Scientist: How does a small helical binder hold on to a surface where greasy methionines and leucines lie among charged side chains? That is the problem posed by this site on a chorismate mutase domain-containing protein.

The target sequence is: MTTPNNTARTTPTTTVTAAPDSGAHTPEAAEVIRDARHRIDDLDGRIIGLIQERMAVSAVIQRERTAAGGPRLNLSREMEVLAHYSDQLGRSGTALAMTLLELSRGRV

The starting minibinder is: SNRSKRILYKILAMMTLAEKRKLKRFIEDFLADLRSLVAGLAGSGSKDAKKQRRELKAELKEDTAFYNIVVANIAAEQ

Folding the sequences together gives this model.
């Protein structure tokens, strides 16, 4: 029984299965982008969780206000929220805050 | 209040026309809620109900003023 000894003495061939992505054409760029995308996915999961928590807290406020005979929400407070997001994130922050307020009122 | 109006003018300055129309509809929902609550107390003669109705009407008046500012802002842009 003779097994050919095929010792690989050549430089290892880099087997890179490149996805079509012109911004990730080198192994180094591809690794950085992959790691950053992983971090973004983690951040997005945490953001979604915080939004869901915000919705739950808002529902408590609406329940307590309704029980007291008032409107579910206070318009002046909602405008303060819009202004806060605008101050911190600019015009896109205003649009984001409008969406958060709609989620909290069940108008998704 | 004057503070709330200053905030509203600041917000409007940062909005597109499409976003302003979304805010207008948002405020319309608030007005509808307040109008319904005021109407629900119209037949009550109790002192507590009359006081609550006055408070709700004051909030409705203030929120209507915000609505009118938004409507005027949209009209001036068009």
């Amino acid at each position: 029984m003779t097994t050919p000894n095929n010792t690989a003495r050549t430089t290892p061939t880099t087997t890179v299965t490149a996805a079509p992505d012109s911004g990730a054409h080198t192994p180094e760029a591809a690794e950085v982008i992959r790691d950053a995308r992983h971090r973004i996915d983690d951040l997005d999961g945490r953001i979604i969780g915080l939004i869901q928590e915000r919705m739950a807290v808002s529902a408590v406020i609406q329940r307590e206000r309704t029980a007291a005979g008032g409107p579910r929400l206070n318009l002046s407070r909602e405008m303060e929220v819009l202004a806060h997001y605008s101050d911190q994130l600019g015009r896109s922050g205003t649009a984001l805050a409008m969406t958060l307020l709609e989620l909290s009122r069940g108008r998704v | 209040s004057n503070r709330s109006k200053r905030i509203l003018y600041k917000i409007l300055a940062m909005m597109t026309l499409a976003e302003k129309r979304k805010l207008k509809r948002f405020i319309e929902d608030f007005l509808a809620d307040l109008r319904s609550l005021v109407a629900g107390l119209a037949g009550s003669g109790s002192k507590d109900a009359k006081k609550q109705r006055r408070e709700l009407k004051a909030e409705l008046k203030e929120d209507t003023a915000f609505y009118n500012i938004v409507v005027a802002n949209i009209a001036a842009e068009q």

Colleague: It begins with helix 1 against the target's Met79, Leu82 and Ala83, and helix 2 running from the target's Met98 to the loop around Pro71. Salt bridges accompany this packing, and helix 3 also touches the site. Every structure and effect here comes from computer prediction, with no lab measurement.

Scientist: Taking that design as the baseline, what does E19Y do? The binder's Glu19, in helix 2, only grazes the target's Arg91 and Ala95.

Colleague: The swap is predicted to be harmless. Tyrosine rests against target Ala95 and Met98, but contacts elsewhere drop away, including binder Lys22 on Met98, which may offset the gain. The baseline stays.

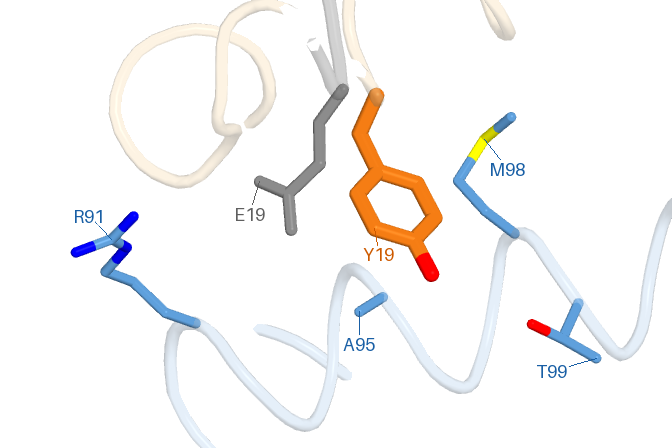
E19Y beside target Arg91, Ala95, Met98 and Thr99, with the old side chain gray, the new one orange and target residues blue. Dashes in these pictures mark polar contacts in a single prediction; a bond that most other predictions lack is treated as absent in the text.

Scientist: What about L23F? Binder Leu23, also in helix 2, leans on the target's Met98.

Colleague: This mutant is predicted to improve binding and becomes the baseline. Phenylalanine keeps Met98 and also reaches target Leu75, Met79 and Leu82. The larger ring probably spans a hydrophobic patch that leucine only partly covers.

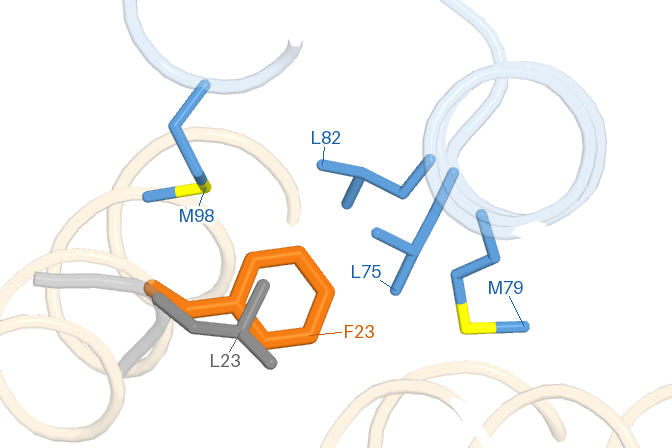
L23F with target Leu75, Met79, Leu82 and Met98.

Scientist: One turn along, binder Ile27 sits against target Leu75. How does I27Y fare?

Colleague: It is predicted to impair binding, so isoleucine stays. Tyrosine still touches Leu75, but binder Phe23 loses target Leu75, Met79 and Met98. The bulky ring seems to displace its neighbour without finding a new partner of its own.

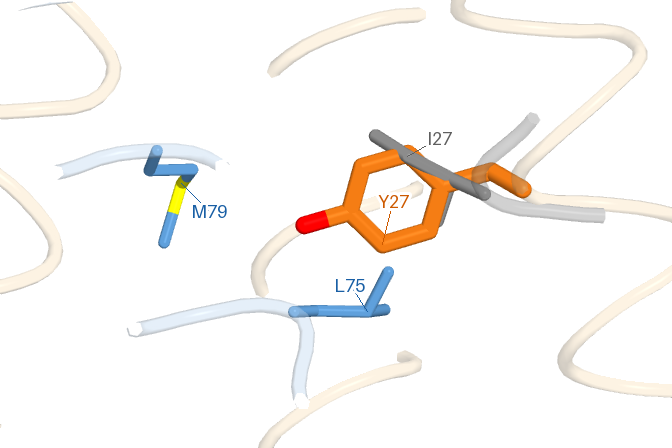
I27Y with target Leu75 and Met79.

Scientist: And K47A? Lys47, in the binder's helix 3, has no lasting contact with the target.

Colleague: Binding is predicted to be about the same. Alanine makes no lasting contact either, as expected for a position away from the interface. The swap is not kept.

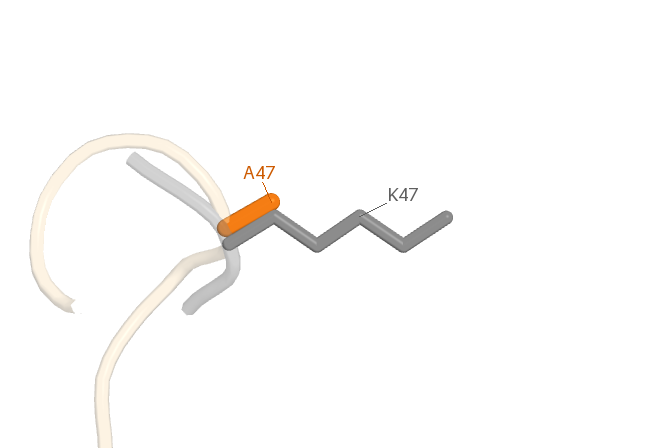
K47A, with no target residue near enough to draw.

Scientist: In helix 1, binder Arg3 forms a salt bridge with target Glu80. What happens with R3K?

Colleague: It is predicted to be harmless, and the baseline stands. Lysine keeps the positive charge but does not hold the bridge, which suggests that this pairing contributes little.

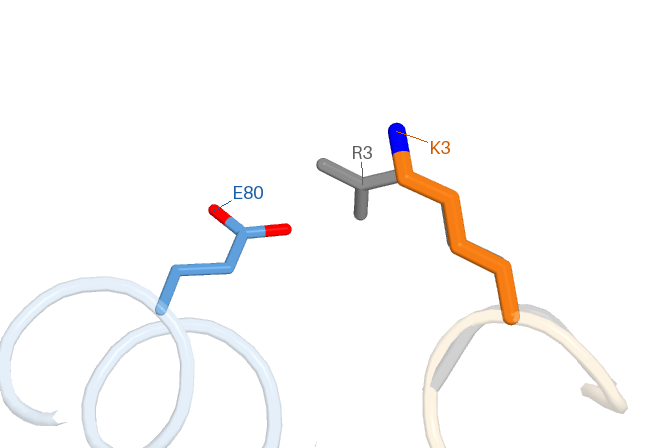
R3K with target Glu80.

Scientist: Binder Phe30, in helix 2, touches target Leu73, Asn74, Leu75, Glu78 and Arg105. What does F30H do?

Colleague: That swap is predicted to boost binding, and it joins L23F in the baseline. Histidine lies against target Pro71, Leu73 and Leu75. Binder Phe26 picks up target Leu101, while binder Phe23 lets go of target Leu75 and Met79. A smaller, more polar ring may suit this loop and its charged surroundings, though the contacts alone don't explain the gain.

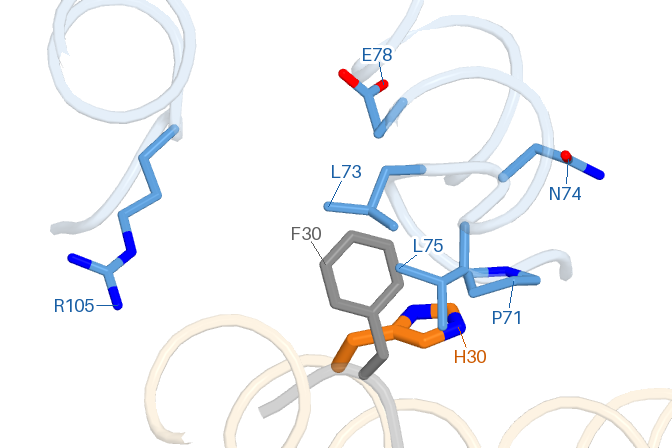
F30H with target Pro71, Leu73, Asn74, Leu75, Glu78 and Arg105.

Scientist: R25E reverses a charge in helix 2, where binder Arg25 has no regular target partner. What follows?

Colleague: The reversal is predicted to be neutral, so arginine remains. Glutamate only brushes target Arg105, apparently too loosely for the opposite charges to form a useful pair.

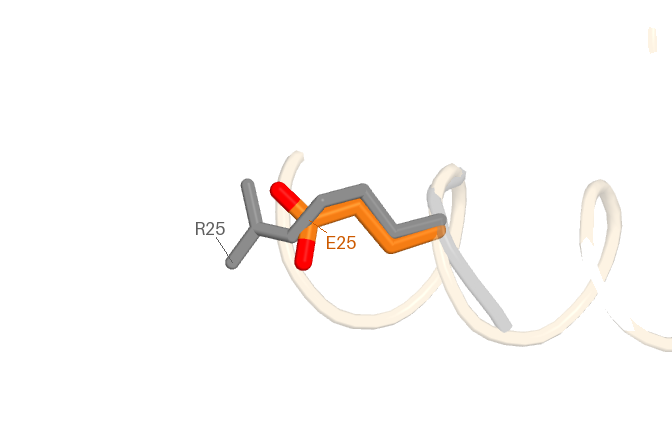
R25E, with no target residue drawn.

Scientist: And D29R, on the same helix? In this baseline, binder Asp29 has a salt bridge to target Arg72.

Colleague: This mutant is predicted to leave binding much as it is, and is set aside. The bridge goes, and the new arginine lies against target Arg105 despite their like charges. Arginines can stack, which may compensate for some repulsion.

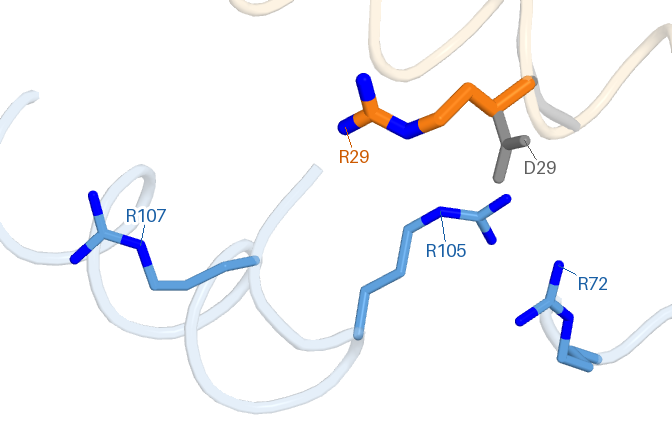
D29R with target Arg72, Arg105 and Arg107.

Scientist: Binder Met15, in the loop after helix 1, nestles against target Thr94 and Met98. What of M15Y?

Colleague: It is predicted to diminish binding, so methionine stays. Tyrosine keeps Thr94 but loses Met98, and binder Met14 shifts from target Arg91 toward Ser86. A rigid ring probably fits this corner less well than a flexible chain.

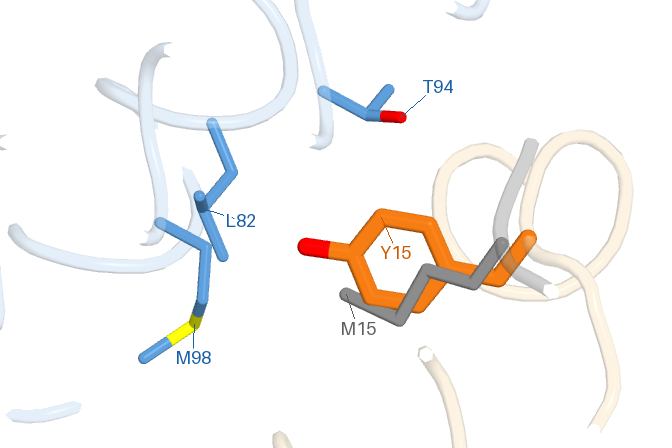
M15Y with target Leu82, Thr94 and Met98.

Scientist: How about F26L? Binder Phe26, in helix 2, contacts target Leu73, Glu78, Leu101 and Arg105.

Colleague: The swap is predicted to be harmless, though it isn't carried forward. Leucine holds Leu73 and Arg105 and gives up the others, so a smaller hydrophobic side chain may be enough here.

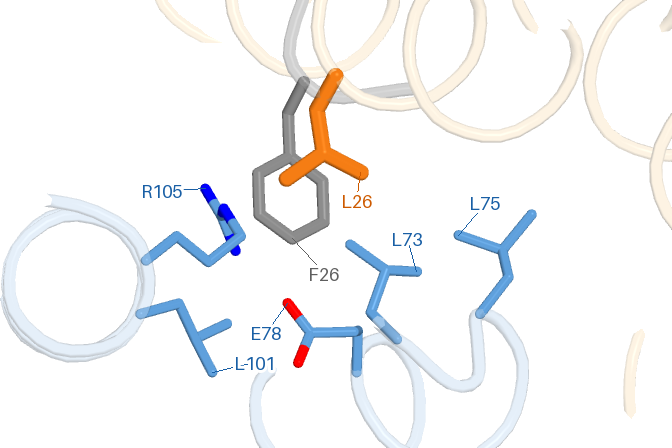
F26L with target Leu73, Leu75, Glu78, Leu101 and Arg105.

Scientist: At the end of helix 1, binder Met14 covers target Gly90, Arg91 and Thr94. What does M14N do?

Colleague: Little change in binding is predicted, and the baseline holds. The shorter, polar asparagine touches only Arg91, which implies that methionine's extra reach adds little.

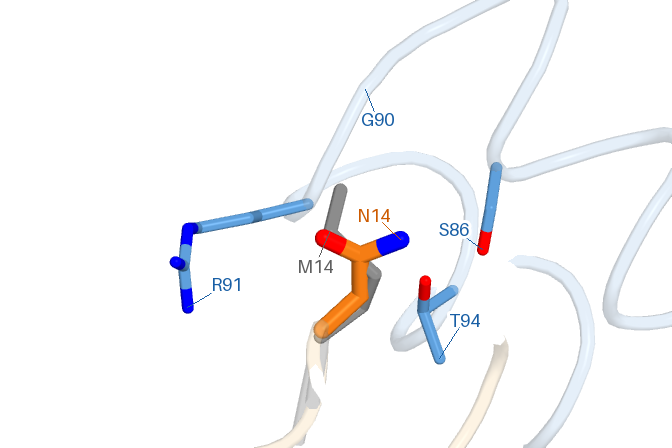
M14N with target Ser86, Gly90, Arg91 and Thr94.

Scientist: Back at binder Arg25, which lacks a firm target contact, what about R25W?

Colleague: It is predicted to be neutral and is not adopted. Tryptophan finds no stable partner either. With glutamate also tolerated, this position probably lies outside the working face of helix 2.

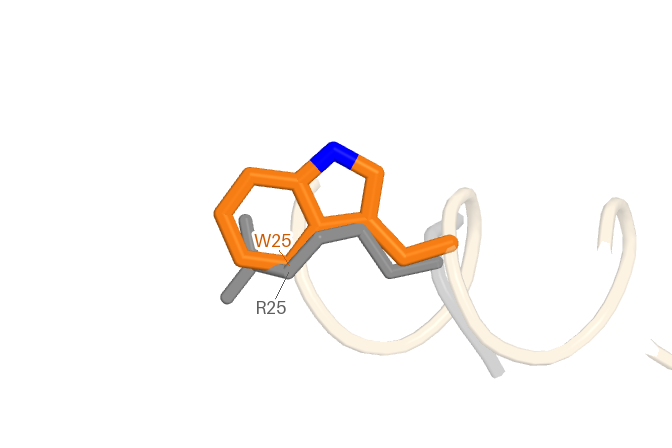
R25W, with no target residue close enough to show.

Scientist: Binder Glu19 now rests on target Met98. How does E19I turn out?

Colleague: This swap is predicted to be helpful and enters the baseline. Isoleucine touches target Ala95 and Met98. Nearby, binder Met15 trades target Met98 for Leu82 and gains a backbone hydrogen bond to target Arg91. Tyrosine reaches Ala95 and Met98 too, without benefit in the starting design, so a compact shape may matter more than those contacts alone.

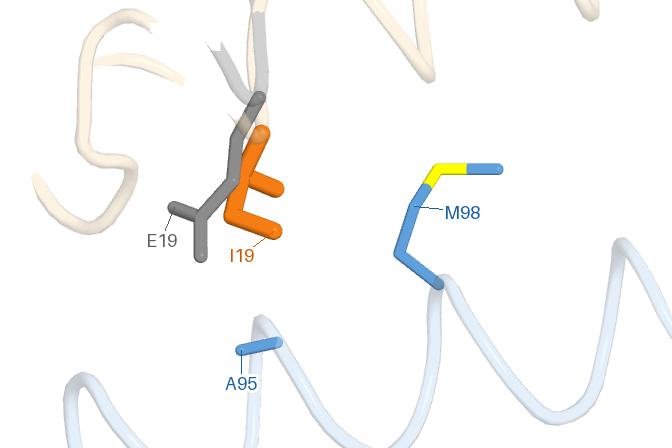
E19I with target Ala95 and Met98.

Scientist: In helix 3, binder Gln52 hydrogen-bonds to the backbone of target Ala68 and Gly69. What comes of Q52M?

Colleague: Binding is predicted to hold steady, and glutamine is retained. Methionine cannot donate those hydrogen bonds and merely skims both residues. Such bonds may be worth little where water can replace them.

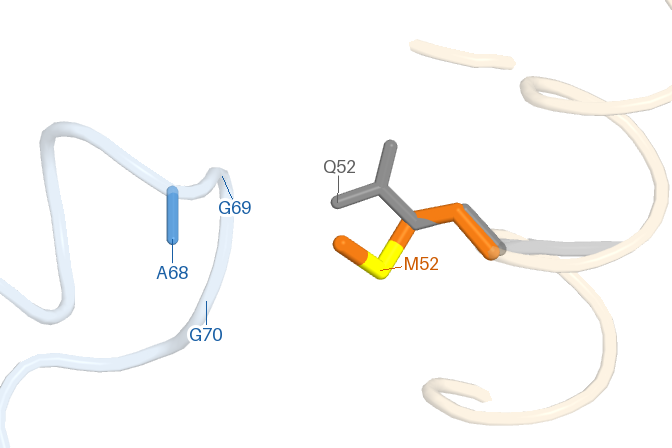
Q52M with target Ala68, Gly69 and Gly70.

Scientist: What about I19T, given that binder Ile19 lies against target Ala95 and Met98?

Colleague: It is predicted to be harmless, with isoleucine staying in the baseline. Threonine keeps only Met98. Both side chains are compact and branch at the beta carbon, unlike glutamate and tyrosine, so shape may count for more here than greasiness.

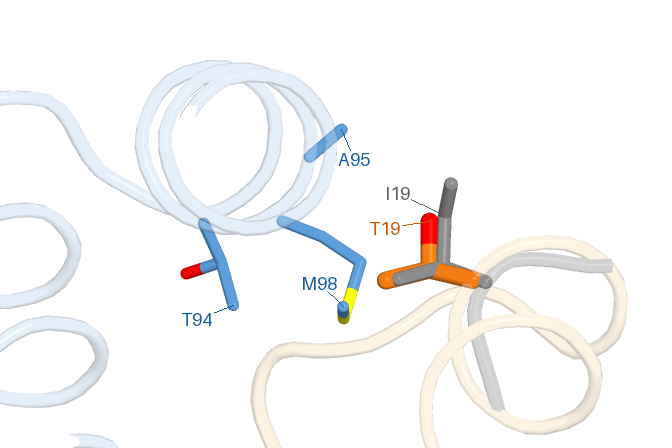
I19T with target Thr94, Ala95 and Met98.

Scientist: Binder Leu37, in helix 2, meets the target loop at Gly70 and Pro71. What does L37V do?

Colleague: The mutant is predicted to bind about as well, so the baseline is unchanged. Valine reaches only Gly70, while binder Asp33 gains contact with target Pro71 and a hydrogen bond to the backbone of target Arg72. That may make up for the shorter side chain.

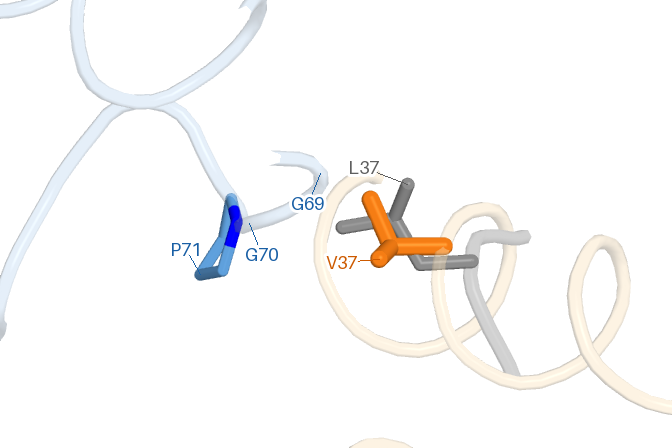
L37V with target Gly69, Gly70 and Pro71.

Scientist: Which design comes out best overall?

Colleague: The one carrying E19I/L23F/F30H. Together these swaps are predicted to improve binding greatly over the start, and the interface is modelled with confidence.

Its sequence is: SNRSKRILYKILAMMTLAIKRKFKRFIEDHLADLRSLVAGLAGSGSKDAKKQRRELKAELKEDTAFYNIVVANIAAEQ

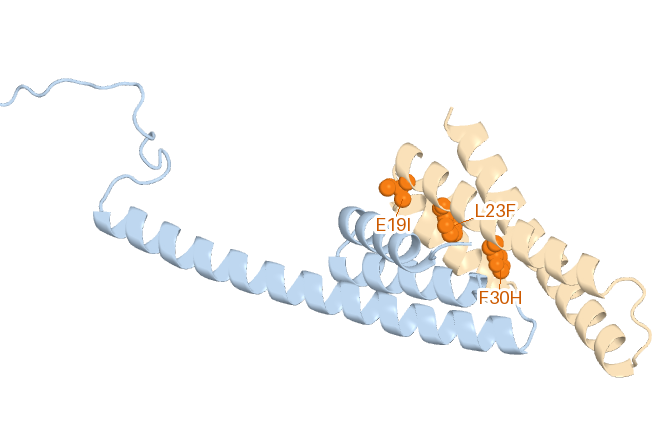
The whole final complex, with the target pale blue, the binder pale orange and the E19I/L23F/F30H side chains as orange spheres.

Scientist: So what does this target want from a binder?

Colleague: The predictions favor hydrophobic cover over the target's Leu75, Met79, Leu82 and Met98, with side chains sized to fit. On the binder, that means phenylalanine at 23, a compact branched residue such as isoleucine or threonine at 19, flexible methionine at 15 and isoleucine at 27. At binder position 30, facing the target's Pro71 loop, they prefer histidine to phenylalanine. Binder Ile7, Leu8, Ile11 and Phe66 also surround target Met79, though no swap tests them.

They argue against tyrosine at binder positions 15 and 27, where the added bulk appears to disturb the packing. The swaps at binder positions 14, 26 and 37 suggest room for smaller side chains, and those at 25 and 47 offer nothing. The polar links from binder Arg3, Asp29 and Gln52 can each go with little predicted cost, so the predictions favor fitting the hydrophobic patch and the adjoining loop before tuning the charges around them.